User: The target is a SnoaL-like polyketide cyclase from Actinomycetes.

Target sequence: MTTDPTHAEAHRIWEQWIALWNGDLAIGKELLADRITVHSPKLSDSIDPSLIGDRDSALALIGGVQGIAELTYTTEVGPVAEGAYLTGGWRFAGTYRGGLPEATAAPGTPVANRGIDILRIEQGRVVEWWSAAENLQLLFTLGLLHAG

Starting binder: SELDFIKKFLKNMQKDIKKEIKEAFKNSSDKKVLKELDKIDKKVDKTVDDALKKLDKVAKSGLSEKEKVYRWWLIMFVALLRLLSLLQQVRSL

Predicted starting complex, target first:
């Protein structure tokens, strides 16, 4: 018996993934494997989210994003599933809450982003996550990155 | 609760980074490297201690429970970013 999701299971997993990012962190305790491999671009020379390697660290990242900004995630594309892999395009929009050190944006500043996630699924759980997002524009909006 | 999760997470991350620092101490005889590892070790402890104090201050505040929750996540996220940076420094030595 394969551990690959059916198409119906893949769609449920993607909806749970989006719900998790929308603030339902309890879902992540069942959705995420104990050990998870994360592939994400560095946020800076000193900040590499790919150093995250377990469920609790992933939940901390996802929950932390909730602390930075009030956000709503929606599915833009898919999901599409093949074997153990599930991918979809997402976007978020919302408002910055303030409080990030070195950020120059005022609380209430509108923020937005979009990206693509790839998830590898084993026995109904996310075991590996690739993310690519338009982080450059987000960092400029928050004043964490400067042209010059 | 979110607070209990966040405190446990920070303590565990502290423990994991300090374990890597200890291994790096064992594998180096370079005085400059050993001095930098000691600085990083102290910064890890300070980062977690400062975050735990801030978490408790928010817990005792008059903020609504909703406001407390997002403040706790913000404190945790800032600490997480600092701890990731320190871990990267350990691994670069």
């Amino acid at each position: 018996m394969t551990t690959d999701p059916t198409h119906a299971e893949a769609h449920r997993i993607w909806e749970q993934w989006i719900a998790l990012w929308n603030g339902d962190l309890a879902i992540g305790k069942e959705l995420l494997a104990d050990r998870i491999t994360v592939h994400s671009p560095k946020l800076s020379d000193s900040i590499d989210p790919s150093l995250i390697g377990d469920r609790d660290s992933a939940l901390a990242l996802i929950g932390g994003v909730q602390g930075i900004a009030e956000l709503t995630y929606t599915t833009e594309v898919g999901p599409v599933a093949e074997g153990a892999y599930l991918t979809g395009g997402w976007r978020f929009a919302g408002t910055y809450r303030g409080g990030l050190p070195e950020a120059t944006a005022a609380p209430g500043t509108p923020v937005a982003n979009r990206g693509i996630d790839i998830l590898r699924i084993e026995q109904g759980r996310v075991v590996e996550w690739w993310s690519a997002a338009e982080n450059l524009q987000l960092l400029f909006t928050l004043g964490l990155l400067h042209a010059g | 609760s979110e607070l209990d999760f966040i405190k446990k997470f920070l303590k565990n991350m502290q423990k994991d980074i300090k374990k890597e620092i200890k291994e790096a101490f064992k594998n180096s005889s370079d005085k400059k490297v050993l001095k930098e590892l000691d600085k990083i070790d102290k910064k890890v402890d300070k980062t977690v201690d400062d975050a735990l104090k801030k978490l408790d201050k928010v817990a005792k505040s008059g903020l609504s429970e909703k406001e407390k929750v997002y403040r706790w996540w913000l404190i945790m996220f800032v600490a997480l970013l600092r701890l990731l940076s320190l871990l990267q420094q350990v691994r670069s030595l």

Model: All structures and binding effects discussed here are computed predictions, not laboratory measurements.

User: After L74I and F77Q in the binder, does binding go down?

Model: Yes, predicted binding drops sharply. Leu74 lay against the target's Gly99, and Phe77 against its Gly64, Ile68 and Leu100. The variant has no reliable pose. A polar glutamine probably suits that greasy patch poorly, though either substitution could be responsible.

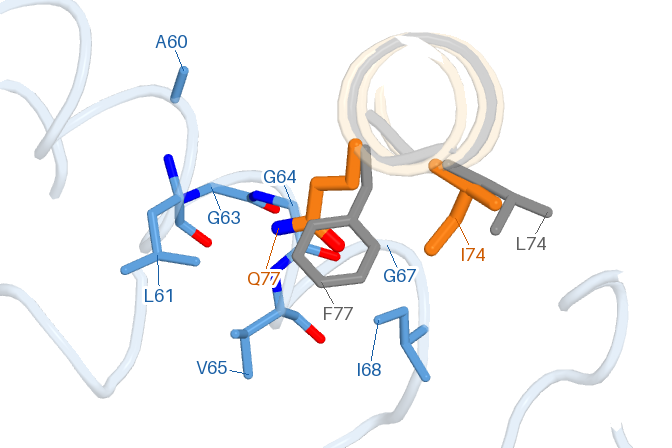
F77Q and L74I laid onto the starting pose near target Gly64 and Ile68, with old side chains gray, new ones orange and target residues blue. In every panel, a dashed line is a polar contact in that particular model; the text counts only contacts that most of the models share.

User: Would W73H, R82L and S85H leave it binding any differently from the starting design?

Model: Yes, far more weakly in the prediction. Trp73 covered the target's Leu25, Ala60, Gly63 and Gly64, while the smaller histidine reaches only Gly63, a plausible cause. His85 still meets target Ser46, and position 82 makes no steady contact either way.

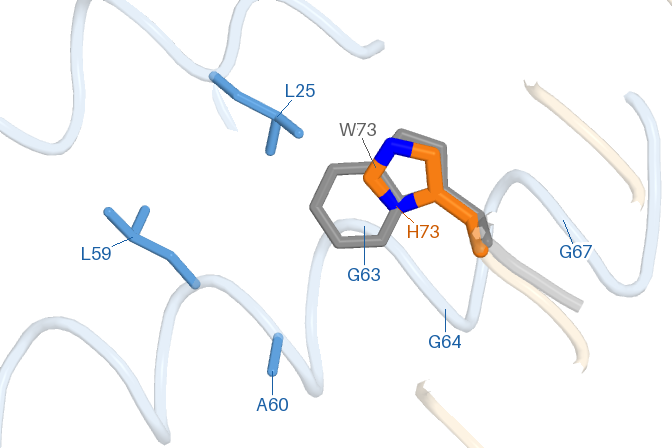
W73H beside target Leu25, Gly63 and Gly64.

User: Do F9R and S85I compromise binding?

Model: Yes, severely by prediction, leaving no dependable pose. Phe9 rested on the target's Asp56, Ser57 and Ala60, and Ser85 on its Ser46. Arginine may be a poor replacement for a flat ring, but the two effects can't be separated.

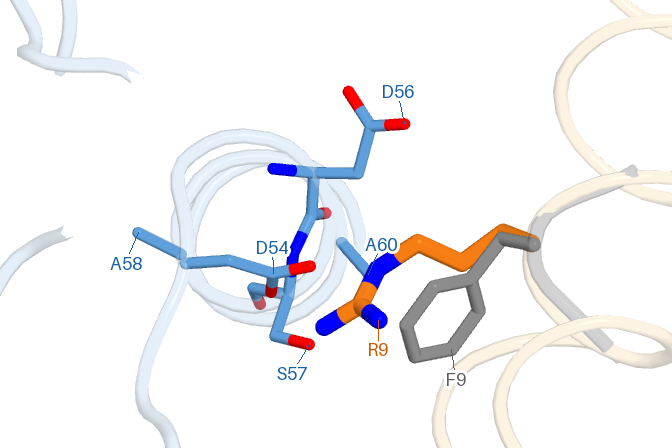
F9R laid onto the starting pose near target Asp56, Ser57 and Ala60.

User: With F5N and Y70D, does binding fall?

Model: Yes, computed binding falls steeply, and the binder's placement becomes uncertain. Phe5 touched the target's Asp56 and Ala60, and Tyr70 its Arg97. Both rings give way to small polar groups, which may cover too little surface.

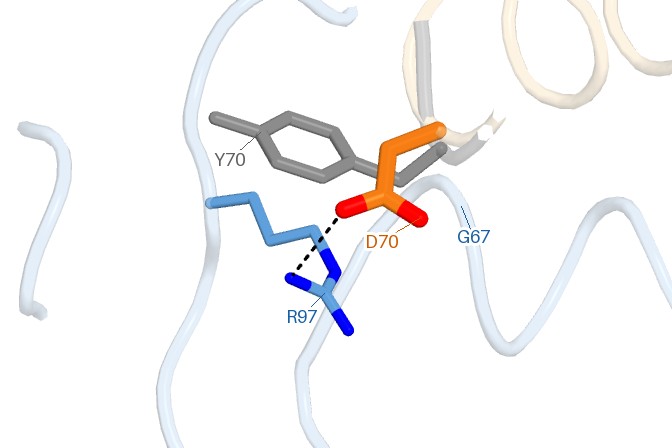
Y70D near target Gly67 and Arg97.

User: Would F5I alone make any difference?

Model: Yes, binding is expected to be much weaker, with no clear pose. Isoleucine is still hydrophobic, so the site by target Asp56 and Ala60 seems to need a ring's shape or reach as well.

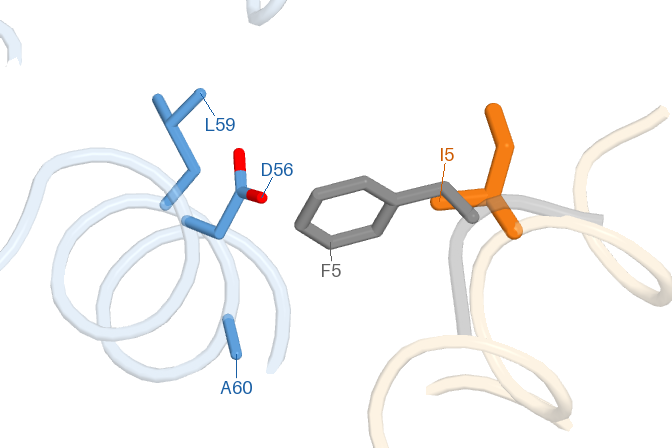
F5I beside target Asp56, Leu59 and Ala60.

User: Does L80F compromise binding?

Model: No, it's a predicted improvement and becomes the current lead. In the binder's third helix, Leu80 touched the target's Ala60 and Leu61. Phenylalanine keeps both and adds Ile52 and Ser57, apparently filling space that leucine left open.

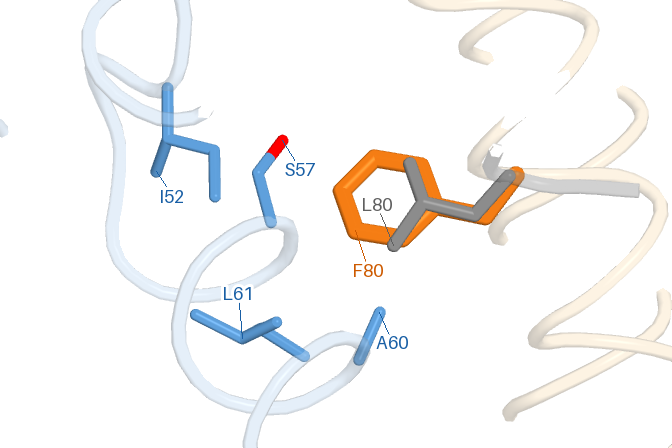
L80F among target Ile52, Ser57, Ala60 and Leu61.

User: After F5M and W73F on that lead, does binding go down?

Model: Yes, a long way in the model, and no pose is convincing. Phe5 sat on target Asp56, and Trp73 on target Leu25, Gly63 and Gly64. Losing the first ring or shrinking the second could each cost packing.

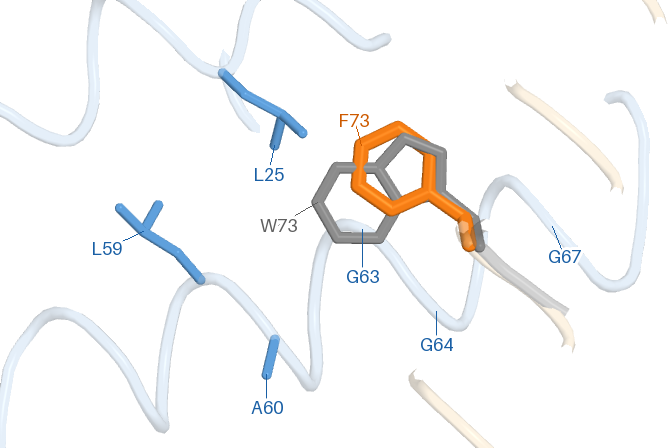
W73F near target Leu25, Gly63 and Gly64.

User: Would F5Y, F9N and S85Q change binding from the current lead?

Model: Yes, it's predicted to be far weaker, without a settled pose. The substitutions remove Phe9's ring from target Asp56, Ser57 and Ala60, and replace Ser85, which hydrogen-bonded to the backbone of target Ser46. Tyrosine at position 5 therefore can't be judged on its own.

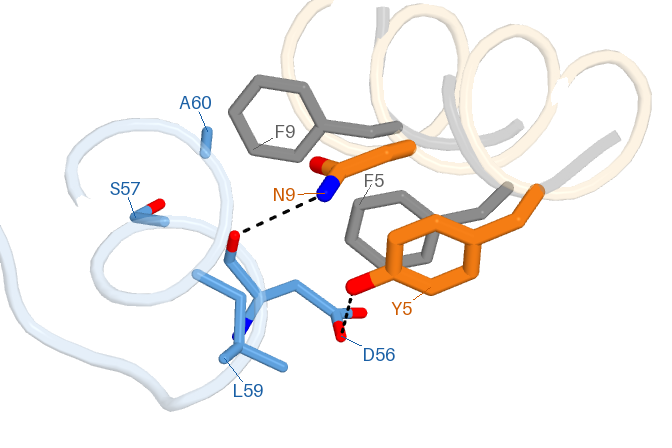
F9N and F5Y near target Asp56, Ser57 and Ala60.

User: Do F9L, M76I and F77L compromise binding?

Model: Yes, the predicted loss is large, and no trustworthy pose emerges. Phe9 and Met76 shared the target's Ala60, while Phe77 met its Leu61, Gly64, Ile68 and Leu100. All the replacements are hydrophobic, which suggests that shape and size matter too.

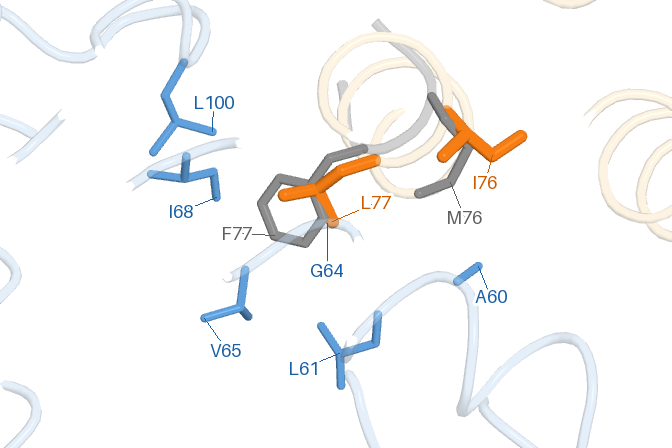
F77L and M76I near target Ala60, Gly64 and Ile68.

User: With F5D, F80M and Q88F, does binding drop?

Model: Yes, drastically in the prediction, with the pose unresolved. Asp5 could repel the target's Asp56, Met80 gives up the ring that reached its Ile52, and Phe88 cannot make Gln88's side-chain hydrogen bond to its Asp45 backbone. Any of these may contribute.

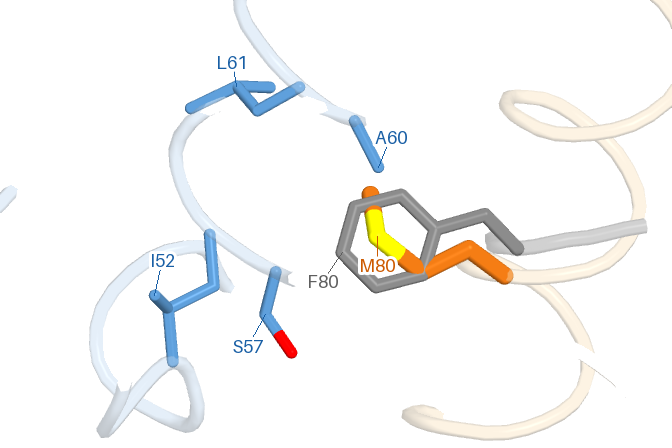
F80M near target Ile52, Ser57, Ala60 and Leu61.

User: Would W73R and L74A leave it binding any differently?

Model: Yes, more strongly by prediction, so both carry forward. Arg73 keeps tryptophan's contacts with target Leu25 and Gly63, loses Gly64, and hydrogen-bonds to the Gly23 backbone. Position 74 shifts from target Gly99 to Gly67. A long chain with a polar tip beside a small residue may fit this glycine-rich surface better.

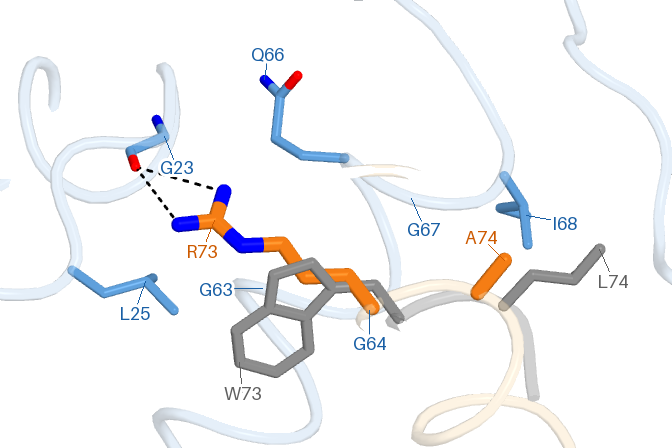
W73R and L74A near target Gly23, Leu25, Gly63 and Gly67.

User: Do E2Q and L84Q compromise binding relative to the current lead?

Model: Yes, predicted binding suffers. Position 2 only grazes target Leu25 either way. Gln84 still meets target Leu51, but a polar amide is probably a poorer partner for it than leucine. The binder's Phe80 also loses touch with target Ile52.

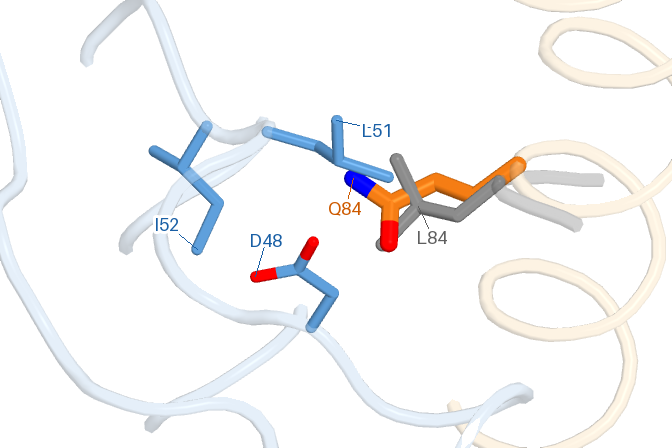
L84Q beside target Asp48, Leu51 and Ile52.

User: After A74Q, does binding go down?

Model: Yes, it declines in the model. Alanine touched only target Gly67, whereas glutamine adds Gly99 and hydrogen-bonds to the Gly67 and Gly98 backbones. These gains don't explain the result, though the binder's Ser85 loses target Ser46, so the extra bulk may shift the helix.

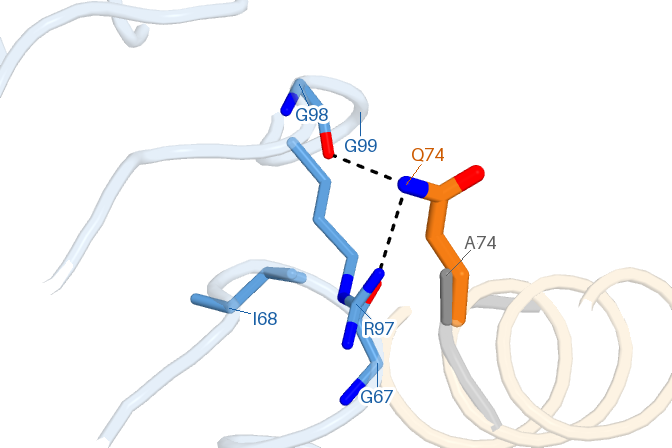
A74Q near target Gly67, Gly98 and Gly99.

User: Would A74L and M76I make a difference?

Model: Yes, computed binding is weaker. Ile76 keeps target Ala60, and Leu74 extends beyond target Gly67 to Ile68, Gly99 and Leu100. However, the binder's Phe77 loses target Val65 and Leu100, and its Phe80 loses target Leu61. Leucine may crowd out these rings, although M76I could contribute.

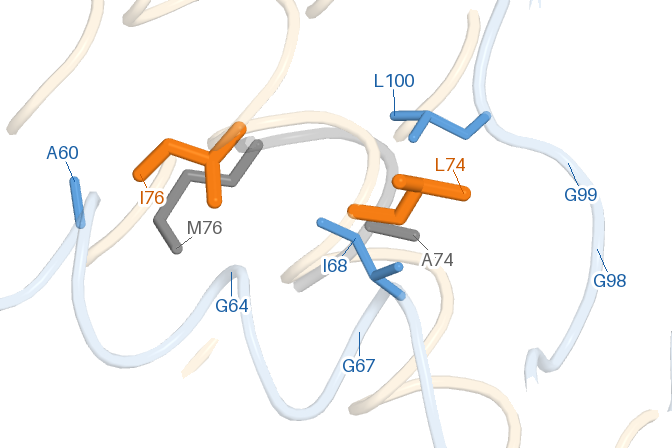
A74L and M76I near target Ala60, Gly67, Ile68 and Leu100.

User: Do F5W, V33A and Y70N compromise binding?

Model: No, they improve predicted binding, and this becomes the current lead. Trp5 keeps target Asp56 and adds Leu59, Asn70 meets target Arg97 as tyrosine did, and position 33 makes no steady contact before or after. The binder's Arg91 also gains target Leu51. The larger ring may help, but no substitution is isolated.

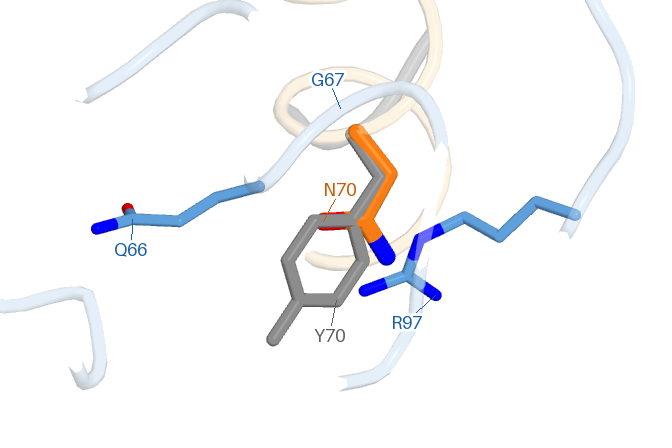
Y70N near target Gln66, Gly67 and Arg97.

User: Which design is best overall?

Model: That one, which combines F5W, V33A, Y70N, W73R, L74A and L80F. Its predicted binding is far better than the starting design's, and its interface is modelled with confidence.

Final binder: SELDWIKKFLKNMQKDIKKEIKEAFKNSSDKKALKELDKIDKKVDKTVDDALKKLDKVAKSGLSEKEKVNRWRAIMFVAFLRLLSLLQQVRSL

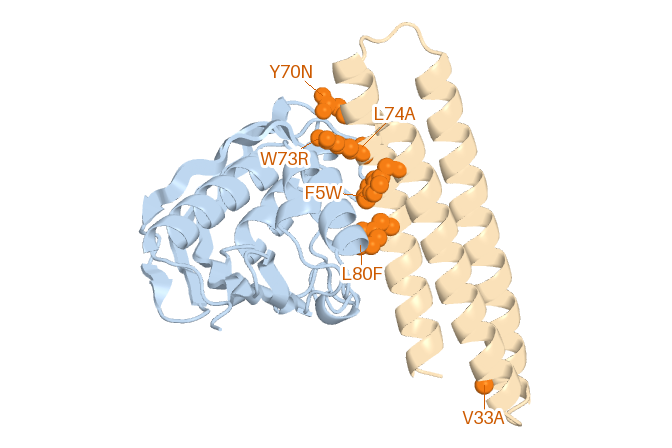
The final complex, with the target pale blue, the binder pale orange and the substituted side chains as orange spheres.

User: What does this target want from a binder?

Model: The predictions favor aromatic rings along the target helix running from Asp56 to Ile68: Trp5 and Phe9 from the binder's first helix, and Phe77 and Phe80 from its third. The evidence is clearest at positions 5 and 80, where single substitutions show phenylalanine outperforming an aliphatic side chain.

They also favor arginine at binder position 73, by target Leu25 and Gly63, paired with a small alanine at 74 against target Gly67. Farther along, the binder's Leu81, Leu84 and Leu87 cover the hydrophobic target residues Ile47 and Leu51, while its Gln88 hydrogen-bonds to nearby backbone.

They argue against trading the rings for aliphatic or polar side chains, enlarging position 74, and probably making position 84 polar. Extra contacts at one position are no guarantee of better predicted binding, especially when others are lost.